Shaping a minibinder against an LprI-like domain

A valine set in a loop, just after a phenylalanine and two places before a proline, is the landmark of this binding site. It belongs to the lysozyme inhibitor LprI-like N-terminal domain-containing protein from Pseudomonadota, and the design facing it is a helical minibinder of 86 residues. All structures and binding effects described here are computed, and none has been measured.

Target sequence: MAMKLIFGLMFFTCSLCYAESSLLDVCSPEVVDSQGVYECSKKKSKEADLELNNAYRELNDKVSVDYKADPLLGDELKSHIKKSQRAWIVLRDENCAIESFVTPSGTQAFETSMNYCIARESILRVRYLRGLKF

Starting binder: SEEVLKELRRLRERMEKAKSSEEVSEVIDDLHAFLQEEIEKAGSEEAKLMFAIYVLFPDEVKRLPELEEKIKLMLEFLTKLIAANQ

This is the structural model for those sequences.
Amino acid sequence: MAMKLIFGLMFFTCSLCYAESSLLDVCSPEVVDSQGVYECSKKKSKEADLELNNAYRELNDKVSVDYKADPLLGDELKSHIKKSQRAWIVLRDENCAIESFVTPSGTQAFETSMNYCIARESILRVRYLRGLKF
Amino acid sequence: SEEVLKELRRLRERMEKAKSSEEVSEVIDDLHAFLQEEIEKAGSEEAKLMFAIYVLFPDEVKRLPELEEKIKLMLEFLTKLIAANQ
Repeated sequence: MAMKLIFGLMFFTCSLCYAESSLLDVCSPEVVDSQGVYECSKKKSKEADLELNNAYRELNDKVSVDYKADPLLGDELKSHIKKSQRAWIVLRDENCAIESFVTPSGTQAFETSMNYCIARESILRVRYLRGLKF
Repeated sequence: SEEVLKELRRLRERMEKAKSSEEVSEVIDDLHAFLQEEIEKAGSEEAKLMFAIYVLFPDEVKRLPELEEKIKLMLEFLTKLIAANQ
């Protein structure tokens, strides 16, 4: 009895682990000479951005369903969600610029650092949006 | 760590004294070897990624044509890298 419940919880946490590990993987195992790491950072940022856009869309759709009886309340909540997301994107980008300050802006090193930070933070935001209850 | 800071300061001092593109490249090569060693020691994928990012910029500087610009950019980079590891 107890082993079946533990197995179910491990399967759920394993799925989350896999997603986070995949996002944080180093793209080049060697001296990391460069174009491979840069190209992978662009891919990781793009994948995280797609997932973020999906989570945002899902959240707005959930509001439409849950507030069908009072669409004006639903619209008010969607306005908060939109403003929150816009503010969060600005905060994310500036925080990632802080972390990337060592590398000069306008370089591939800076862009790579920004892309990995943005990807990491965007996946954390996806978890926040999908966990919201109202 | 204190060991990382000591090596970074030593490399910055060598860059301050560099008088040729070959000397600049030697400092960059030694920085690269040091960062590669730190990548191998790192216990987390996040730490490995951070050190790998620090390799990218010195590689870009090596390809620049002007000695004075190379030195300036590397001194600024090493100064920031030292500050980030304090």

The valine is target V102, in a loop that also presents T103, P104 and T107. Nearby target helices supply S34, V37, Y38, F101, Q108, A109, T112, S113 and Y116. The binder approaches with its third and fourth helices. Each step makes one or more substitutions in the running best, initially the starting binder, and is compared with it.

The first step changes Q to V at position 36, and predicted affinity stays about level. This position in the binder's second helix has no steady target contact with either side chain. The pose shifts and binder F57 loses touch with target T107, at no evident net cost. The starting binder remains the running best.

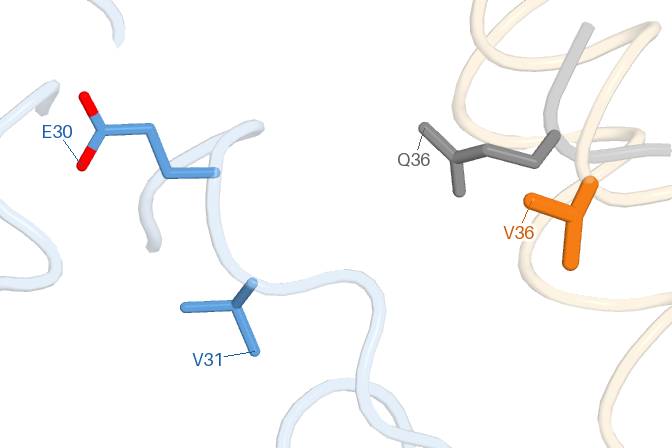
Q to V at position 36 near target E30 and V31, with the old side chain in gray, the new one in orange and target residues in blue. Each close-up shows one of several predicted models, with close polar atoms joined by dashes; the description keeps to bonds found in a majority of the models.

Substituting E to S at position 60 is predicted to impair binding. In the third helix, the glutamate lies against target T107 and Q108 and hydrogen bonds to the backbone of Q108 and A109. With serine, no reliable bound arrangement emerges. A carboxylate is a good partner for exposed backbone amides, and serine is probably too short and too weak an acceptor to replace it. E60 stays.

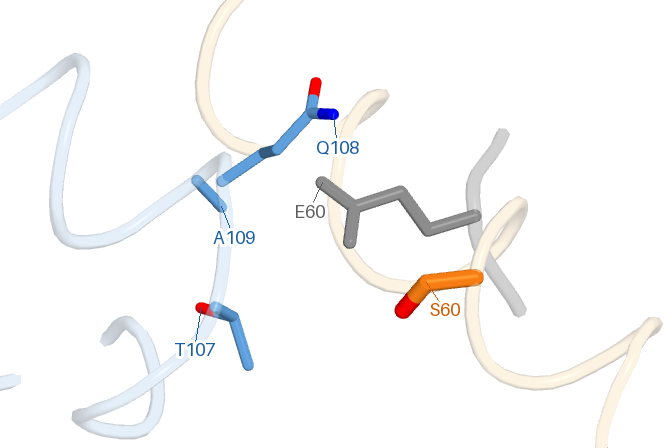
E to S at position 60, with target T107, Q108 and A109.

The next step combines I to K at position 39 with K to D at position 72, and the modelled interface improves greatly. Position 39, in the second helix, only grazes target V32 before and after, while position 72, in the fourth, makes no lasting contact in either form. What changes is the pose. Binder I53 gains target T112, binder Y54 gains T103 and binder E76 gains P104, although E60 gives up its hydrogen bond to A109.

The altered surface charges may encourage this seating, but the contacts do not show how, and neither substitution can be credited alone. Both are carried forward in the new running best.

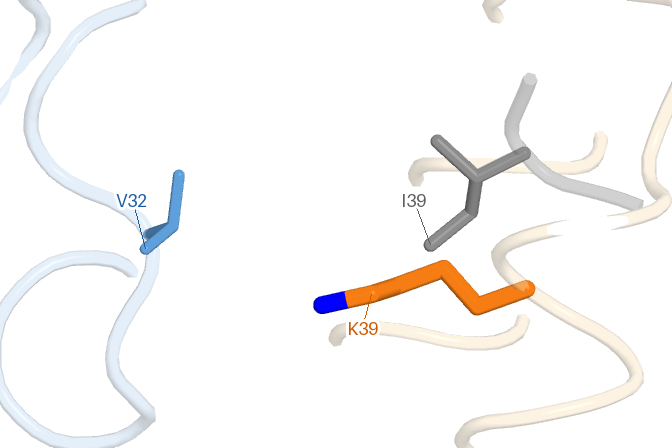
I to K at position 39, with target V32.

With D to E at position 59, predicted affinity rises. The aspartate, in the third helix, both rests against target S34 and hydrogen bonds to it. Glutamate keeps the hydrogen bond without the close packing, and binder I53 loses a contact with target Y116. These changes do not explain the gain. One possibility is that glutamate, a better helix former than aspartate, steadies the helix. E59 joins the running best.

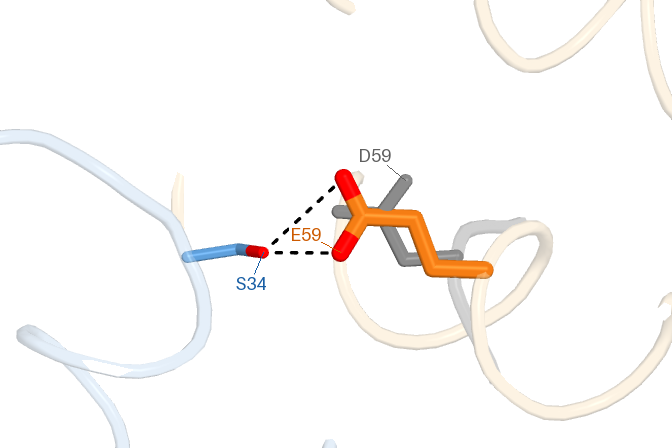
D to E at position 59, with target S34.

Making F to Y at position 57 together with L to E at position 73 is strongly disfavored by the calculation. F57, in the third helix, had rested on target P104 and T107, and L73, in the fourth, had brushed P104. Neither replacement holds a steady contact. The pose moves, separating binder I53 from target A109, binder Y54 from T103 and binder L56 from Y38. Both substitutions add polarity near a nonpolar proline ring, a plausible cause, though their effects cannot be told apart. Both are dropped.

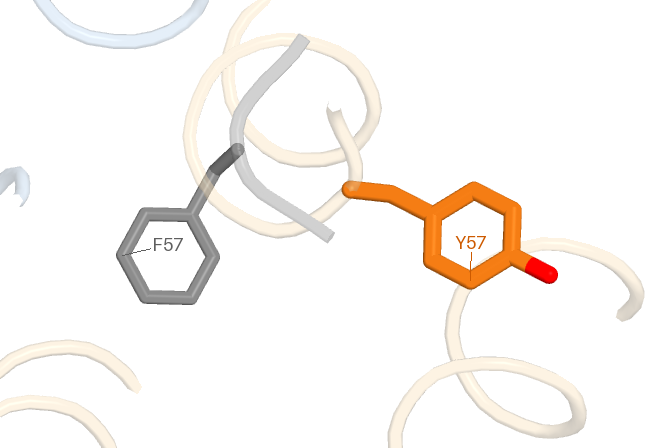
F to Y at position 57, with the old binder laid onto the new pose and no target residue close enough to draw.

After V to I at position 27, the design is far inferior by the score. V27 sits in the second helix with no regular target contact, yet the variant has no dependable pose. Interface contacts offer no explanation. The extra carbon may disturb packing among the binder's own helices, and valine is retained.

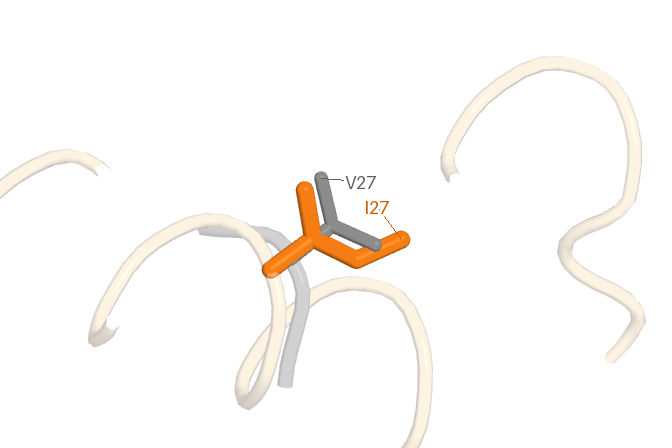
V to I at position 27, with the variant laid onto the earlier pose and no target residue within drawing range.

Changing L to A at position 49 makes the modelled interface deteriorate. From the third helix, the leucine reaches the aromatic side chain of target Y116, whereas alanine makes no steady contact. The likely cost is the loss of nonpolar surface buried against the tyrosine. The running best keeps L49.

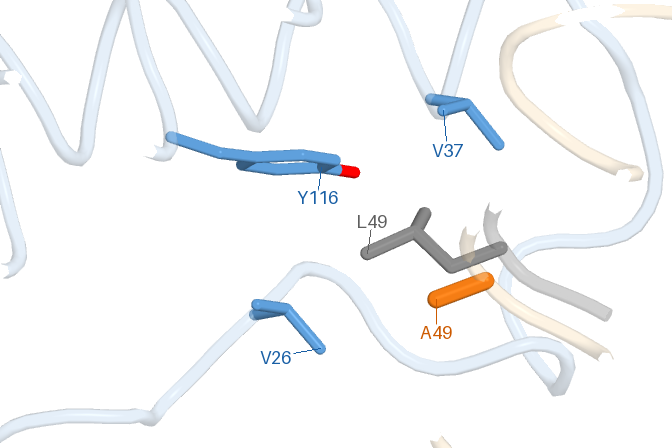
L to A at position 49, with target V26, V37 and Y116.

For Q to G at position 36, predicted affinity falls sharply. The glutamine has no steady hold on the target, but with glycine the complex cannot be placed with confidence. Since valine was tolerated here in the starting binder, the glutamine side chain itself is probably dispensable. Glycine more likely loosens the second helix through its unusually flexible backbone. Q36 remains.

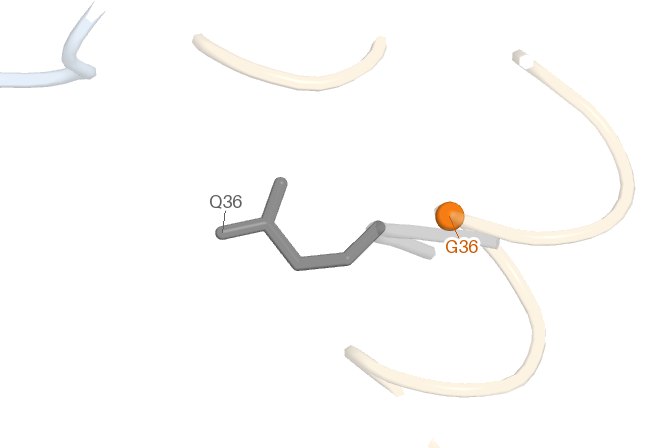
Q to G at position 36, with the variant laid onto the earlier pose and no target residue near enough to show.

The substitution V to I at position 55 leaves the design about equal by the score. This third-helix valine only skims target S34, and isoleucine makes fuller contact with it. A small polar serine presumably offers little reward for added hydrophobic surface, so a new contact need not mean a better design. The substitution is not adopted.

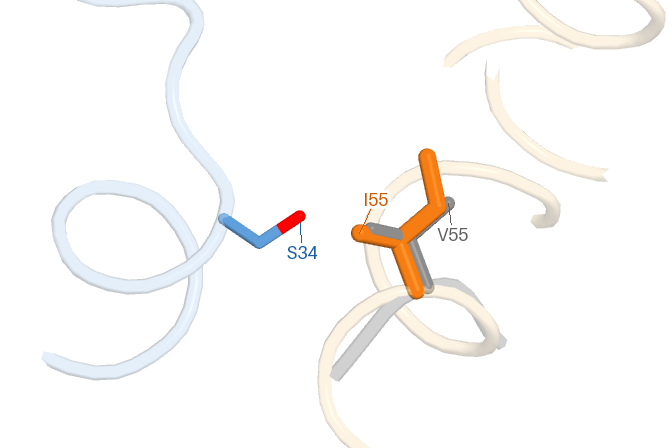
V to I at position 55, with target S34.

I to V at position 53 is predicted to impair binding severely. The isoleucine extends from the third helix to target A109, T112 and S113, and the valine variant finds no convincing pose. These small target side chains appear to form a shallow seat that the binder must fill. Valine is only one carbon smaller, but that may be enough to leave a gap in the middle of the interface. I53 is kept.

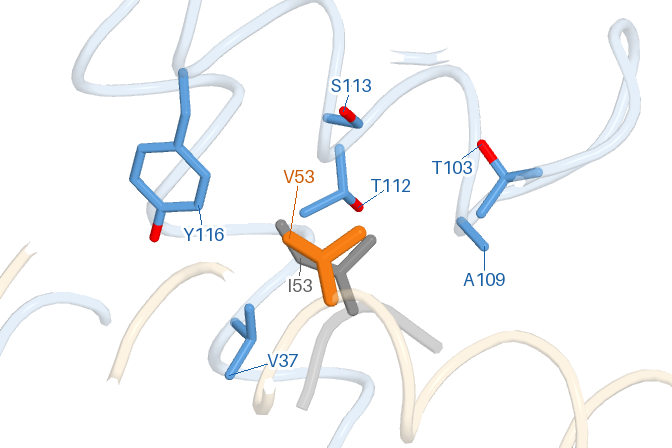
I to V at position 53, with target V37, T103, A109, T112, S113 and Y116.

When K to M at position 80 is tried, the modelled interface deteriorates badly. This fourth-helix lysine does two jobs, laying its carbon chain along target F101 and V102 while hydrogen bonding to the backbone of F101. The methionine variant yields no trustworthy pose. Methionine could supply similar nonpolar bulk but has no amine to offer a backbone carbonyl, which suggests that the polar tip matters. Lysine stays.

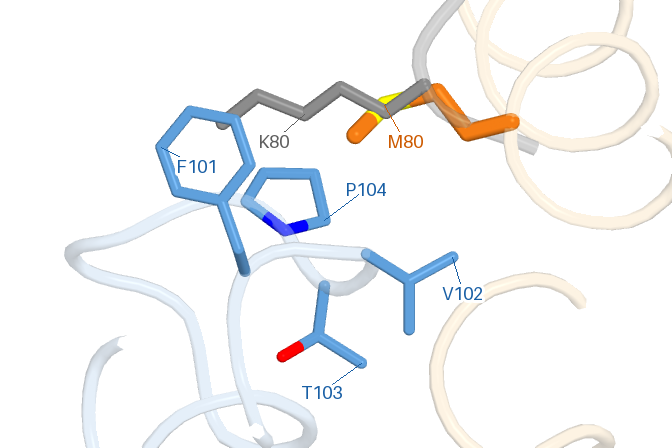
K to M at position 80, with target F101, V102, T103 and P104.

The calculation is essentially indifferent to L to M at position 56. The leucine, in the third helix, lies among target S34, Y38, A109 and T112. Methionine preserves these contacts and adds V37, while binder L73 settles onto target P104. The space seems to accommodate a longer, more flexible chain without rewarding it, and the running best is unchanged.

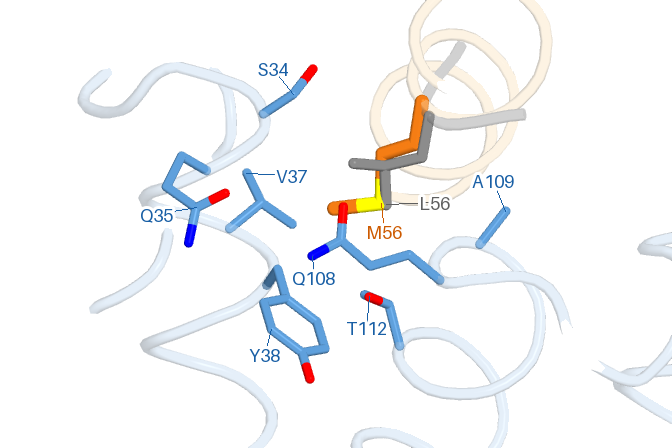
L to M at position 56, with target S34, Q35, V37, Y38, Q108, A109 and T112.

With F to Y at position 77, predicted affinity drops steeply. The phenylalanine reaches from the fourth helix across target V102, T103 and P104. Tyrosine keeps V102 and P104 but loses T103, and the damage spreads: binder I53 leaves target A109, binder Y54 leaves T103 and binder L56 leaves Y38. The added hydroxyl probably lacks room or a polar partner here and unsettles the neighboring side chains. F77 is retained.

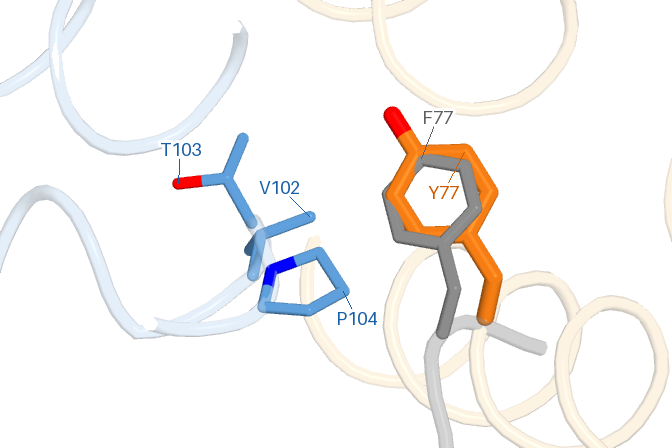
F to Y at position 77, with target V102, T103 and P104.

Another step makes L to Q at position 56, with no appreciable change in predicted binding. Glutamine still touches target S34, A109 and T112, loses Y38, and forms hydrogen bonds to Q108 and T112. Binder E60 regains its bond to the A109 backbone, and binder L73 meets target P104. Polar gains may roughly offset the lost hydrophobic contact. Together with methionine, this points to a position that accepts varied chemistry at similar size. Leucine remains.

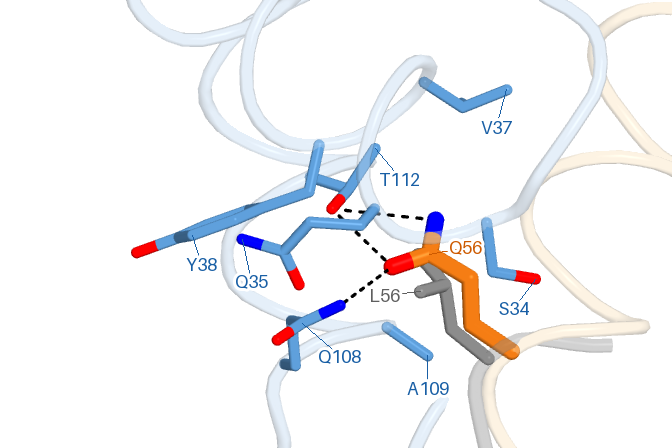
L to Q at position 56, with target S34, Q35, V37, Y38, Q108, A109 and T112.

E to Y at position 59 is neither favored nor disfavored by the calculation. The glutamate's hydrogen bond to target S34 disappears, and tyrosine makes only glancing contact with S34 and Q35. That bond therefore looks dispensable. The earlier gain here may have come more from removing aspartate than from anything unique to glutamate. E59 stays in place.

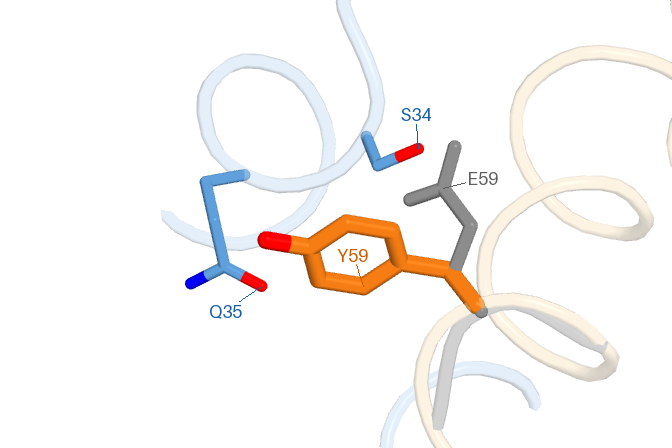
E to Y at position 59, with target S34 and Q35.

The variant with Y to E at position 54 is much inferior by the score. The tyrosine, in the third helix, covers target V102 and T103, and with glutamate the binder has no credible placement. The substitution removes a broad ring and brings a charge toward the nonpolar valine, and either could be costly. Y54 is kept.

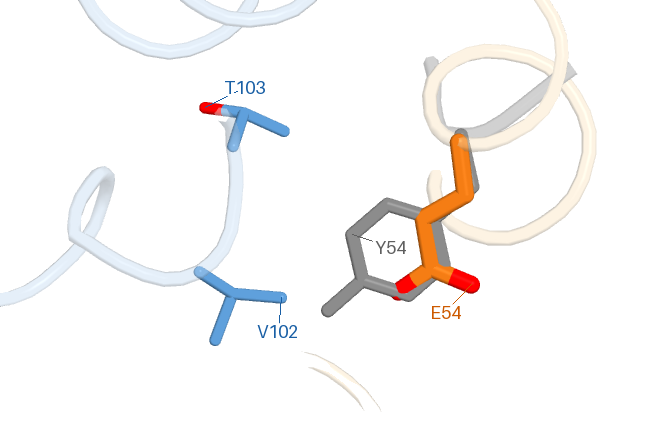
Y to E at position 54, with the variant laid onto the earlier pose beside target V102 and T103.

Predicted affinity holds steady for F to L at position 57. Leucine keeps the ring's contacts with target P104 and T107 and adds A109, and binder L73 comes to rest on P104. An aromatic ring thus seems unnecessary as long as a nonpolar side chain covers this spot. The tyrosine tried earlier came with a second substitution, so its own effect is still unknown. The running best keeps F57.

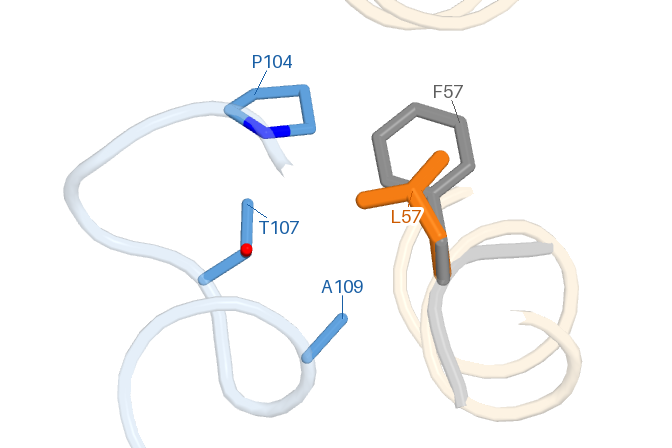
F to L at position 57, with target P104, T107 and A109.

E to M at position 76 is heavily disfavored by the calculation. The glutamate, in the fourth helix, leans on target P104, and the methionine variant has no well-defined pose. That contact alone does not account for the result, since methionine should also suit a proline. The charge may help orient the binder or stabilize its helix. E76 stays.

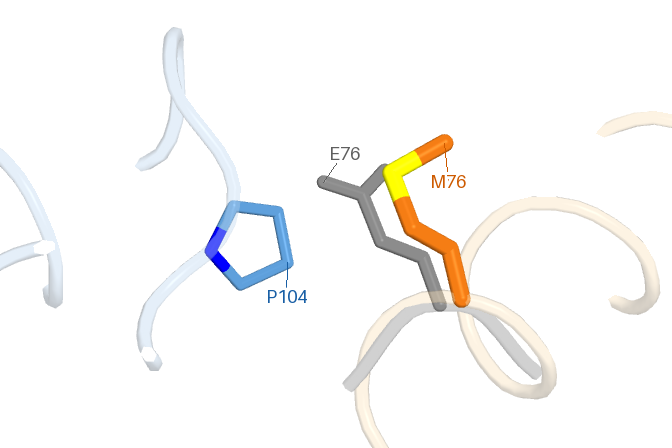
E to M at position 76, with the variant laid onto the earlier pose beside target P104.

The best design overall carries I to K at position 39, D to E at position 59 and K to D at position 72. It is far superior to the starting binder by the score, and its interface is predicted with confidence.

Final binder: SEEVLKELRRLRERMEKAKSSEEVSEVIDDLHAFLQEEKEKAGSEEAKLMFAIYVLFPEEVKRLPELEEKIDLMLEFLTKLIAANQ

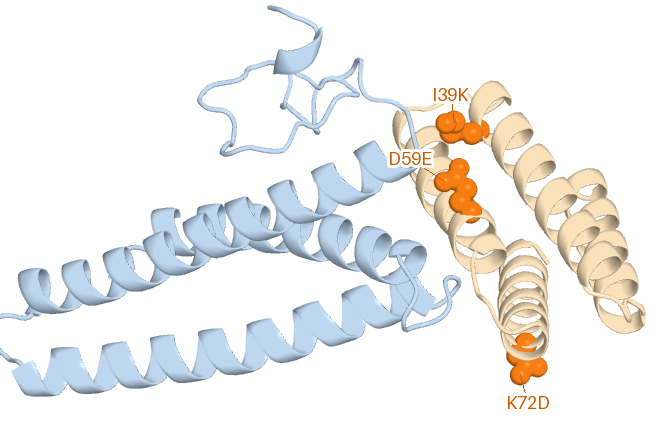
The whole final complex, with the target in pale blue, the binder in pale orange and the side chains that differ from the start as orange spheres.

The predictions favor a binder that covers the target's V102 to P104 loop with Y54 and F77, supported by a nonpolar side chain such as phenylalanine or leucine at position 57. Binder L81 also touches V102 but is untested. On the neighboring helix, they favor a full-sized isoleucine at position 53 against target A109, T112 and S113, and a leucine at position 49 to reach Y116. Charged binder residues complete the fit, with K80 bonding to the F101 backbone, E60 to the Q108 backbone and E76 lying beside P104.

The side facing target S34 is more permissive in the calculations. Binder position 55 takes valine or isoleucine, position 56 takes leucine, methionine or glutamine, and position 59 takes glutamate or tyrosine, with glutamate preferred to aspartate. K39 and D72 are favored as a pair. The predictions argue against shortening positions 49, 53 or 60, putting glutamate at 54, adding a hydroxyl at 77, or trading the charges at 76 and 80 for methionine. They also disfavor isoleucine at 27 and glycine at 36, which suggests that the helix behind the interface needs as much care as the residues that touch the target.